The target is an AmiR/NasT family two-component response regulator from Propionibacteriales, and the sequence shown may be only one domain of it.

Target sequence: MIGALNLFCVDRVTLSDADISLAQALCDIATVGMLQERTVRRGEVLAEQLQSALNSRILLEQAKGVLSERAGVGVDDAFALMRAYARRNHEQLSAVASSVIDGTIAASELTSSGA

Starting binder sequence: PSEATREALRAFARALLALEERPPGGLEVFVDFNVLVSKGGEAMVSANVIIGDEVRPVIMEVGSRADAEEARAIVEEISDVPVPIIYKDDEDSQ

Folding the sequences together gives this model.
């Protein structure tokens, strides 16, 4: 049950609350016995994944700021609006964030997206 | 990819999406999937797991470049969103 966490986190000595939550979810999955034993420890892959994660965070922070300003909402509300839009339109959250930043999605489209 | 790898990938994708639907401890969770083909030709499914304002990468090896499209299709079917493939082993217009 515990092995899946060690496979993903072995390169880090300390775990954040986010890492612990992810580890908990992966441990819950381990009961299906489907995860590969072999870990990905290649520096190139890890560096590329970290860059992707940083880019996603940057896009989300920028988009929250842009939408908060345009729609007159708090940044937490802006995140929730983008999340709801992404789910309703079957889009990745990072893609929605990028479209908010470049103006492809108008703020009114997100504030009217409700359910 | 082997049948065992395909089943593991389905479990991986379903579990991260279930985390998104029922986040532990009241944390807000959202997951963006992509497929990465490294310079060495290894194919991985990676997920940027967004927990609150933090983003955490999670990856699962699925095979080689030849497996990338099938891996993408599996994750797209489960996630119901477009999943990009990032080819680092292409000549990328060097």
């Amino acid at each position: 049950m515990i092995g899946a966490l060690n496979l993903f986190c072995v390169d880090r000595v300390t775990l954040s609350d986010a890492d612990i939550s992810l580890a908990q979810a992966l441990c819950d999955i381990a009961t299906v016995g489907m995860l590969q034993e072999r870990t990905v420890r290649r520096g190139e892959v890890l560096a590329e994944q970290l860059q992707s994660a940083l880019n996603s965070r940057i896009l989300l922070e920028q988009a929250k700021g842009v939408l908060s300003e345009r729609a007159g909402v708090g940044v937490d509300d802006a995140f929730a609006l983008m999340r709801a839009y992404a789910r309703r339109n079957h889009e990745q959250l990072s893609a929605v964030a990028s479209s908010v930043i470049d103006g492809t999605i108008a703020a009114s489209e997100l504030t009217s997206s409700g359910a | 990819p082997s049948e065992a790898t395909r089943e593991a990938l389905r479990a991986f994708a379903r579990a991260l999406l279930a985390l998104e639907e029922r986040p532990p401890g009241g944390l807000e969770v959202f997951v963006d999937f992509n497929v990465l083909v490294s310079k060495g030709g290894e194919a991985m499914v990676s997920a940027n797991v967004i927990i609150g304002d933090e983003v955490r990468p999670v990856i699962m090896e699925v095979g080689s470049r030849a497996d990338a499209e099938e891996a993408r299709a599996i994750v797209e079917e489960i996630s119901d969103v477009p999943v990009p493939i990032i080819y680092k082993d292409d000549e990328d217009s060097q």

The structures and the outcomes below were all computed, not measured, so the effects on binding are model predictions that experiments might not bear out.

## Design 1: arginine in place of Lys88

Lys88 sat in the loop near the binder's C-terminus, where it lay against the target's Glu48. The substitution kept the positive charge but changed the group that carries it. It was predicted to be beneficial, so Arg88 joined the parent. Arg88 still lay against Glu48 and now formed a salt bridge with it as well. A likely reason is that arginine's larger charged group can both cover an acidic residue and pair with it. Elsewhere, the binder's Asn48 lost a hydrogen bond to the target's Ser56, so the gain was not free of cost.

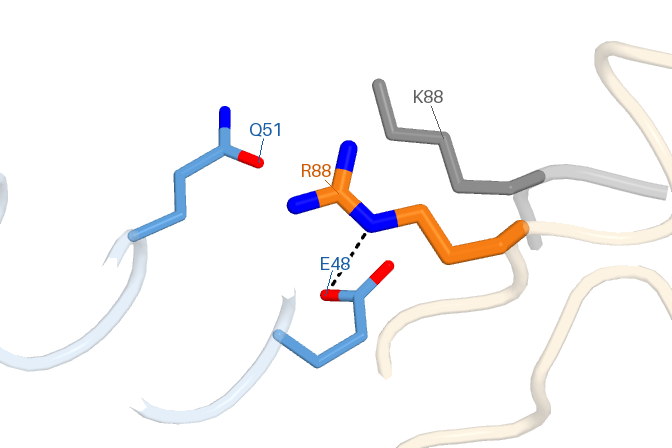
Arginine in place of the binder's Lys88, near the target's Glu48 and Gln51, with the old side chain in gray, the new one in orange and the target's residues in blue. The close-ups each come from a single predicted structure, whose polar contacts are dashed; the discussion ignores those that don't recur across predictions.

## Design 2: glutamine in place of Val83

Val83, also in the C-terminal loop, only grazed the target's Gln92. The substitution exchanged a nonpolar side chain for a polar one. It was predicted to be neutral, and the parent stayed as it was. Gln83 made the same slight contact with Gln92, while neighboring Pro82 lost its backbone hydrogen bond to that residue. Position 83 probably touches too little of the target for its polarity to matter much.

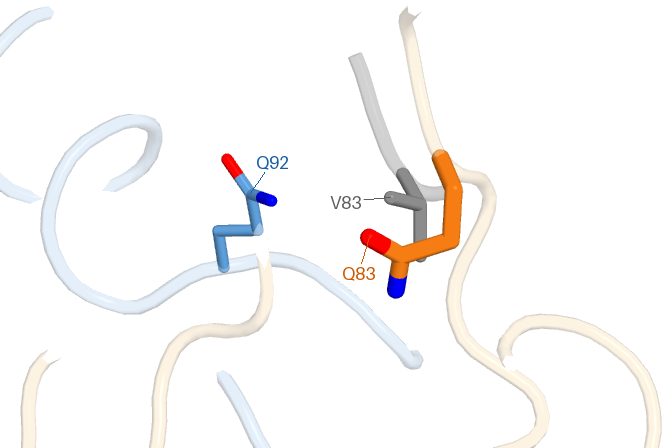
Glutamine in place of the binder's Val83, beside the target's Gln92.

## Design 3: tryptophan in place of Met44

Met44, in the binder's second strand, made only light contact with the target's Val45. The substitution put a large aromatic side chain there. This was predicted to be beneficial, and Trp44 was carried forward. The new side chain lay against both Arg42 and Val45 of the target. The likely gain is in covered surface: a broad aromatic ring can rest on a nonpolar valine and also sits well beside a positively charged arginine.

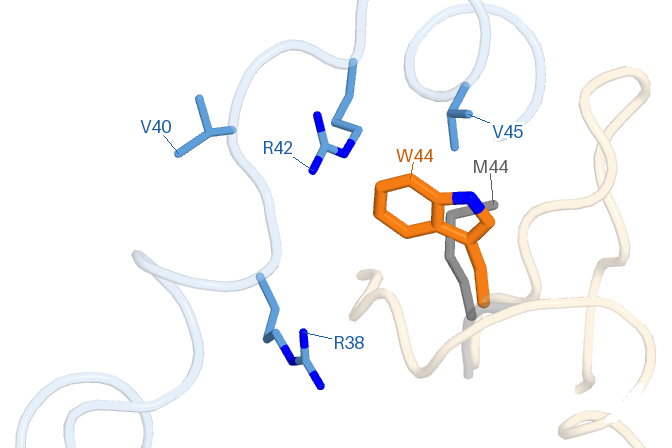
Tryptophan in place of the binder's Met44, near the target's Arg38, Val40, Arg42 and Val45.

## Design 4: phenylalanine in place of Asp32, serine in place of Val58

Asp32, in the first strand, lay against the target's Gln92 and Leu93. Its side chain also hydrogen-bonded to the backbone of Leu93 and Ser94 and to the side chain of Ser94. Val58, in the third strand, packed against the target's Leu26. Together the substitutions were predicted to be strongly deleterious, and the parent was kept. Phe32 found new packing on Ser56, Leu60, Leu93 and Ser94, but the hydrogen bonds were gone. Ser58 held no lasting contact, and the binder shifted on the target. Losing both a polar network and a nonpolar contact probably hurt, though this design cannot say which loss weighed more.

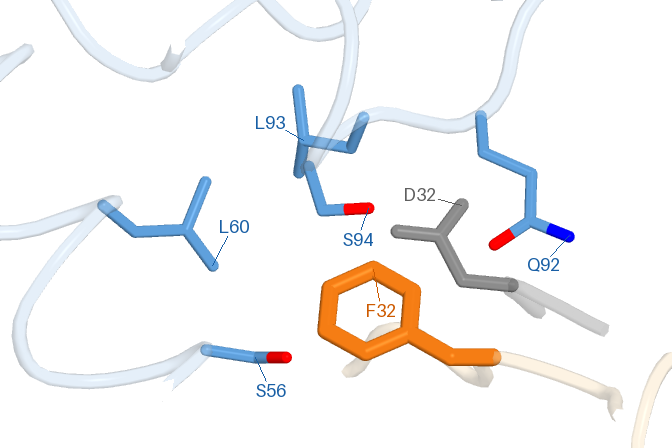
Phenylalanine in place of the binder's Asp32, near the target's Ser56, Leu60, Gln92, Leu93 and Ser94.

## Design 5: aspartate in place of Phe30, threonine in place of Leu36

Phe30, in the first strand, was surrounded by the target's Arg83, Ala86, Arg87, Gln92 and Leu93. Leu36, farther along that strand, packed on Glu48. The pair of substitutions was predicted to be deleterious, so neither was kept. Asp30 did form salt bridges with Arg83 and Arg87, but it no longer reached Ala86 or Gln92, and Thr36 had no steady contact. The new charge pairs apparently did not make up for the lost packing, although the two positions were not tested separately.

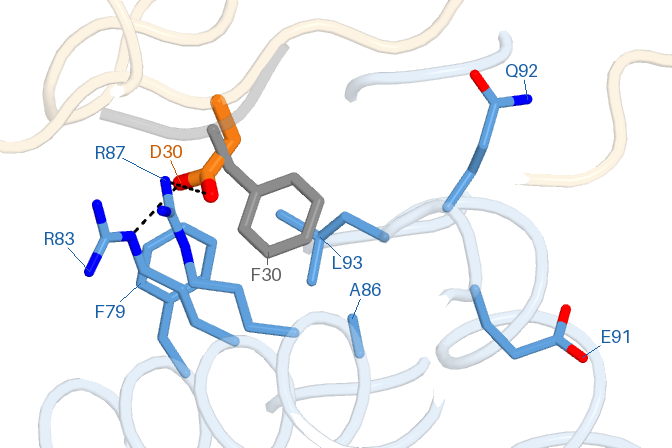
Aspartate in place of the binder's Phe30, near the target's Phe79, Arg83, Ala86, Arg87, Glu91, Gln92 and Leu93.

## Design 6: tryptophan in place of Phe30

Here Phe30, with the same five target neighbors, was exchanged for a larger aromatic residue. The model expected a deleterious effect, and phenylalanine remained in the parent. Trp30 kept its packing on Arg83, Ala86, Gln92 and Leu93 but lost Arg87. Nearby, the backbone of Val29 lost its hydrogen bond to Arg87, and Ile50 no longer packed on Leu93. The extra bulk may have disturbed a neighborhood that phenylalanine filled well.

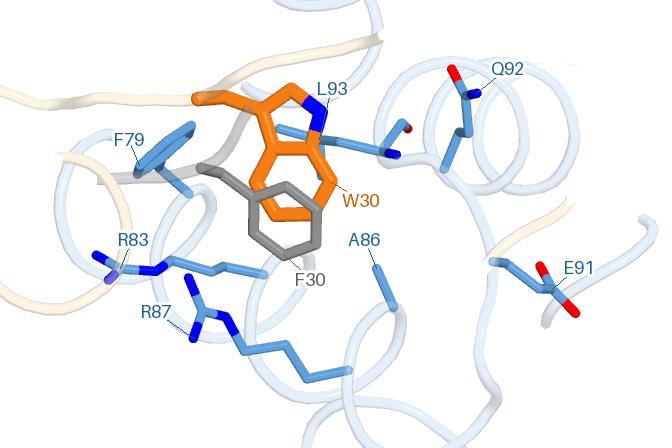
Tryptophan in place of the binder's Phe30, near the target's Phe79, Arg83, Ala86, Arg87, Glu91, Gln92 and Leu93.

## Design 7: phenylalanine in place of Arg88

Arg88, gained in the first design, both packed on the target's Glu48 and formed a salt bridge with it. The substitution removed the charge and put an aromatic ring in its place. It was predicted to be deleterious and was dropped. Phe88 packed on Val45 as well as Glu48, so contact was not lacking. What it could not supply was a positive charge to pair with the glutamate, which is the likely reason for the setback.

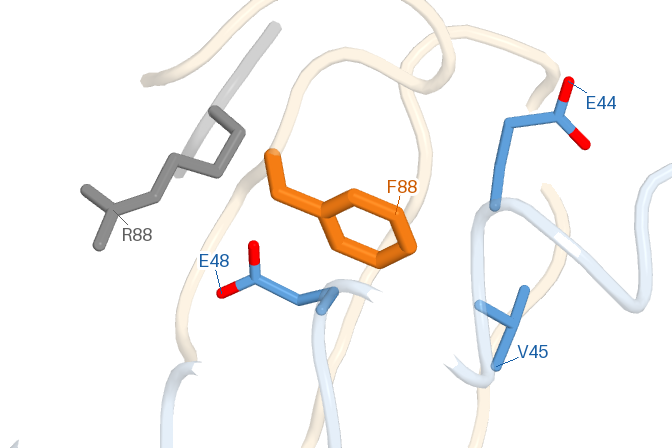
Phenylalanine in place of the binder's Arg88, near the target's Glu44, Val45 and Glu48.

## Design 8: tryptophan in place of Thr5

Thr5, near the start of the first helix, made slight contact with the target's Arg38. A much larger side chain took its place. The substitution was predicted to be neutral, and the parent did not change. Trp5 settled into no steady contact with the target. Size alone probably brings little where a side chain has no surface to rest on.

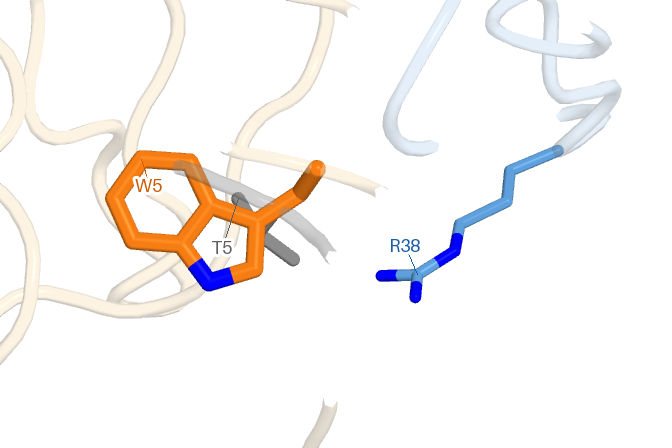
Tryptophan in place of the binder's Thr5, near the target's Arg38.

## Design 9: threonine in place of Asp53, lysine in place of Arg88

Asp53, in the loop between the second and third strands, formed a salt bridge with the target's Lys64 but also sat close to Glu61, which carries the same charge. Arg88 was paired with Glu48 and packed on it. The combination was predicted to be deleterious, leaving the parent in place. Thr53 merely brushed Arg57, while Lys88 kept the salt bridge to Glu48 but not the packing. The binder also shifted. A lost charge pair at position 53 and a weaker hold at position 88 could both have contributed, and their shares cannot be separated.

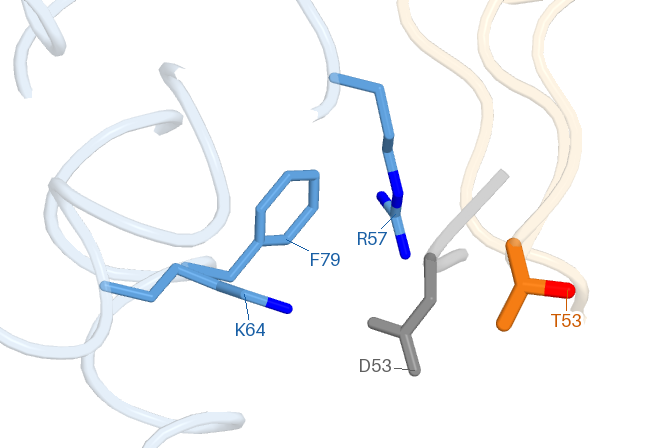
Threonine in place of the binder's Asp53, near the target's Arg57, Lys64 and Phe79.

## Design 10: arginine in place of Leu16

Leu16, in the first helix, had light contact with the target's Leu22 and Ile29. The substitution brought a long, charged side chain to this nonpolar area. Its predicted effect was neutral, and leucine stayed in the parent. Arg16 made no steady contact, the binder shifted, and two nonpolar contacts elsewhere were lost: Ala15 with Ile29, and Val58 with Leu26. These losses would suggest some penalty, so the contacts do not explain the neutral result.

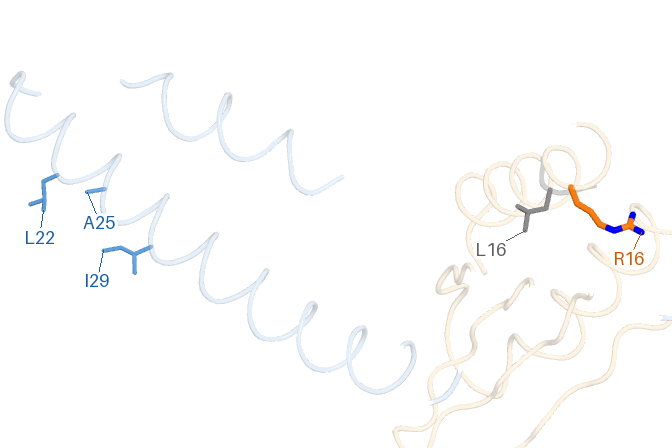
Arginine in place of the binder's Leu16, near the target's Leu22, Ala25 and Ile29.

## Design 11: asparagine in place of Asp32, phenylalanine in place of Val81

Asp32 still had its packing on Gln92 and Leu93 and its hydrogen bonds at Leu93 and Ser94. Val81, in the C-terminal loop, packed on the target's His90, Glu91 and Gln92. The two substitutions together were predicted to be highly deleterious, and neither entered the parent. Asn32 only skimmed Gln92, with no hydrogen bonds left to Leu93 or Ser94. Phe81 moved to Ala86 and Arg87, and the binder shifted. Asparagine resembles aspartate in size but lacks its charge, which may matter here, but the change at position 81 clouds the comparison.

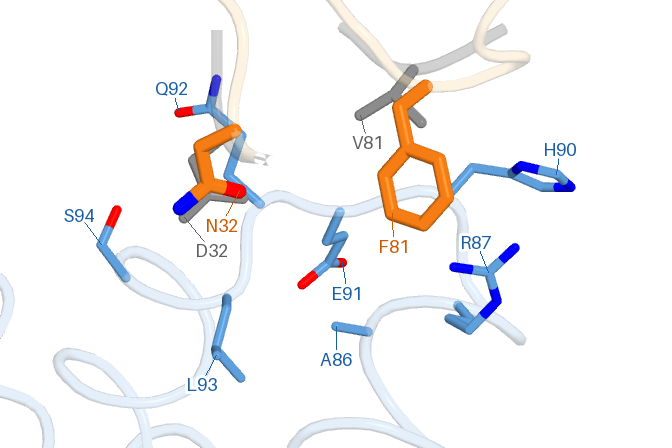
Phenylalanine in place of the binder's Val81 and asparagine in place of its Asp32, near the target's Ala86, Arg87, His90, Glu91, Gln92, Leu93 and Ser94.

## Design 12: valine in place of Ala8

Ala8, in the first helix, packed on the target's Met34. Valine is slightly larger and equally nonpolar. The substitution was predicted to be neutral, so alanine was retained. Val8 gave up Met34 for a light touch on Ile29. Swapping one small nonpolar contact for another probably left the balance about even.

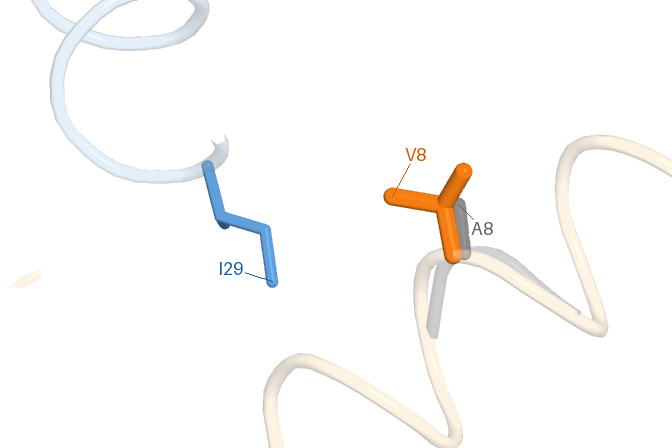
Valine in place of the binder's Ala8, near the target's Ile29, with the old binder laid onto the new pose.

## Design 13: tryptophan in place of Glu28

Glu28, in the loop just before the first strand, packed on the target's Arg83 and formed a salt bridge with Arg87. The substitution traded its negative charge for a large aromatic ring. The prediction was deleterious, and Glu28 was kept. Trp28 packed on Phe79 instead, the binder shifted, and Asp32 lost its packing on Leu93. Giving up an acid beside two arginines is the simplest explanation, though the shift may also have played a part.

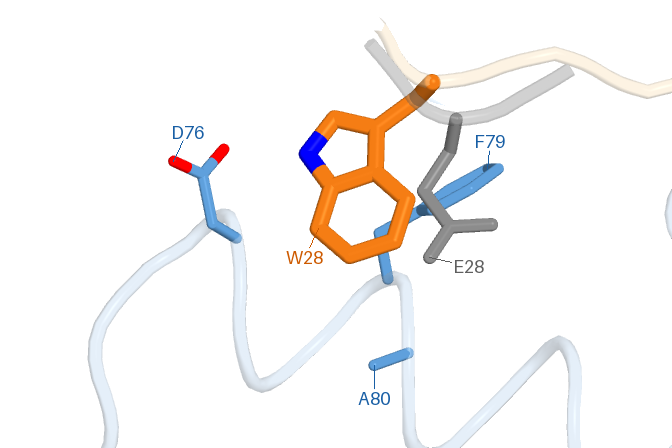
Tryptophan in place of the binder's Glu28, near the target's Asp76, Phe79 and Ala80, with the old binder laid onto the new pose.

## Design 14: valine in place of Phe30

Phe30 still packed on Arg83, Ala86, Arg87, Gln92 and Leu93. This time a smaller nonpolar residue replaced it. The substitution was predicted to be deleterious, and the parent kept its phenylalanine. Val30 reached only Arg83 and Leu93. The smaller side chain probably left part of the target's surface uncovered.

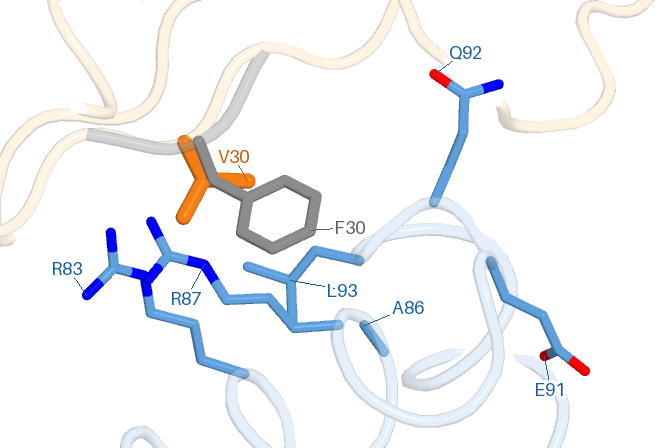
Valine in place of the binder's Phe30, near the target's Arg83, Ala86, Arg87, Glu91, Gln92 and Leu93.

## Design 15: glutamine in place of Val31, aspartate in place of Glu42

Val31, in the first strand, had a slight contact with the target's Gln92. Glu42, in the second strand, had a similarly slight one with Val45. Made together, the substitutions were predicted to be deleterious and were not carried forward. Gln31 lost its contact, whereas Asp42 gained a salt bridge with Arg41. The binder shifted, and Ala15 lost its packing on Ile29. A new charge pair would ordinarily be expected to help, so the local contacts do not account for the result.

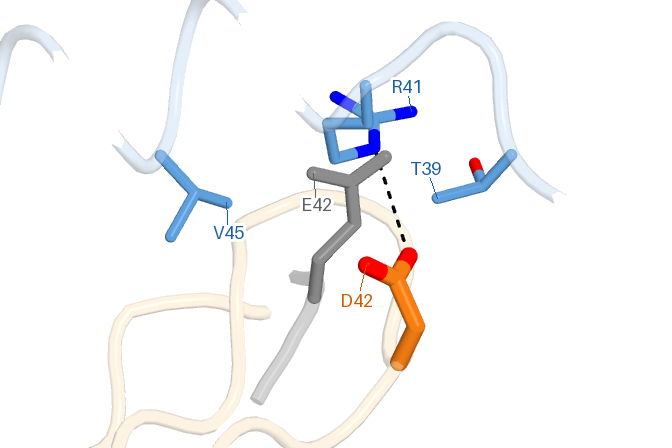
Aspartate in place of the binder's Glu42, near the target's Thr39, Arg41 and Val45.

## Design 16: alanine in place of Val29, glycine in place of Ser46

Val29, at the start of the first strand, held the target's Arg87 through a backbone hydrogen bond. Ser46, in the second strand, had no steady contact. The two substitutions together were predicted to be beneficial, and both entered the parent. The binder shifted: the backbone of Ala29 now bonded to Arg83, Gly46 grazed Gln49, and Glu21 formed a salt bridge with Arg87. Glu28 paired with Lys64, though close to the like-charged Glu61, and Phe30 lost its packing on Ala86 and Arg87. The new charge pairs may have helped, but with gains and losses mixed, neither substitution can be given the credit.

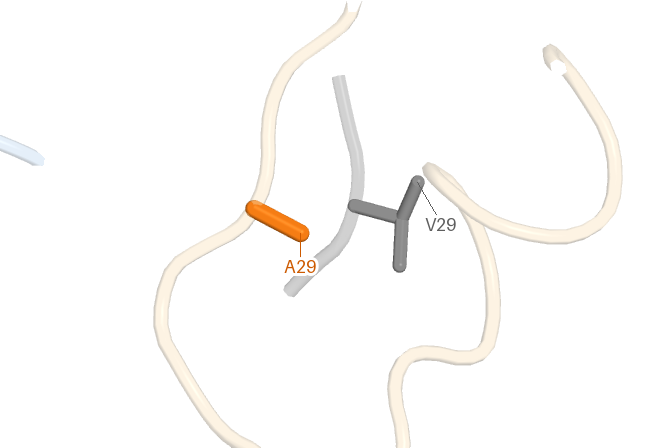
Alanine in place of the binder's Val29, with no target residue close enough to be drawn.

## Design 17: lysine in place of Ile51, leucine in place of Met60

Ile51, in the second strand, packed on the target's Ala18, and Met60, in the third strand, packed on Met34. The pair was predicted to be deleterious, and the parent was left unchanged. Neither Lys51 nor Leu60 made a steady contact. The binder shifted, and Glu28 exchanged its salt bridge with Lys64 for one with Arg83. The loss of two nonpolar contacts is a reasonable explanation, with the two shares unresolved.

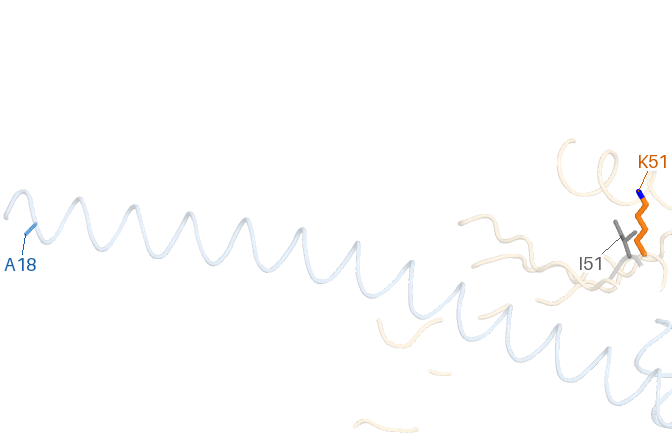
Lysine in place of the binder's Ile51, near the target's Ala18.

## What this target wants from a binder

The best design overall was the parent left standing after design 17. It carries Ala29, Trp44, Gly46 and Arg88, and was predicted to be far better than the starting binder.

Final binder sequence: PSEATREALRAFARALLALEERPPGGLEAFVDFNVLVSKGGEAWVGANVIIGDEVRPVIMEVGSRADAEEARAIVEEISDVPVPIIYRDDEDSQ

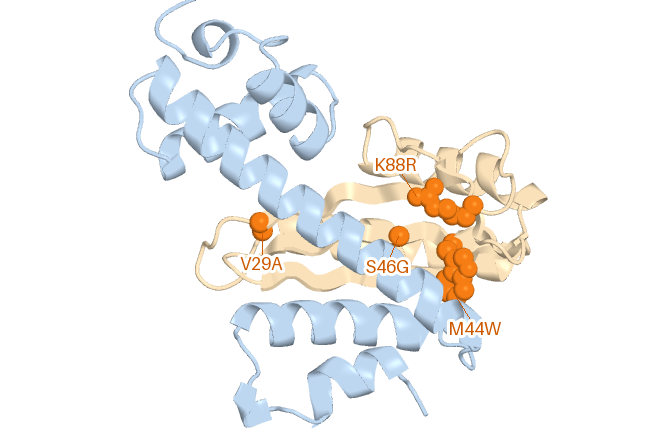
The whole final complex, with the target in pale blue, the binder in pale orange and the side chains that differ from the start shown as orange spheres.

The predictions favor a binder that matches charge at the edges of the interface and fills its nonpolar patches with side chains of the right size. At position 88, opposite the target's Glu48, they favor arginine: lysine started out behind it, and phenylalanine packed there but could not supply the charge. At position 44, they favor tryptophan over methionine, resting on Arg42 and Val45.

Position 30 favors phenylalanine. Tryptophan and valine each fared worse alone, as did aspartate alongside a change at Leu36. In the final model, Phe30 packs on Ser56, Leu60 and Leu93. Position 32 appears to need aspartate, which hydrogen-bonds to Ser94 there. Both designs that replaced it were predicted to be far worse, but each also changed another residue.

An acid is favored over tryptophan at position 28, near the target's Arg83, Arg87 and Lys64. Ile51 and Met60 probably should stay nonpolar, facing Ala18 and Met34, though they were changed only together. Ala29 and Gly46 are likewise supported only as a pair.

Positions 5, 8, 16 and 83 tolerated the single changes tried, so they offer freedom but little evident gain. The main things to avoid are removing a charge that faces an opposite one, giving up hydrogen bonds for bulk, and assuming that a larger side chain or a new salt bridge will always help.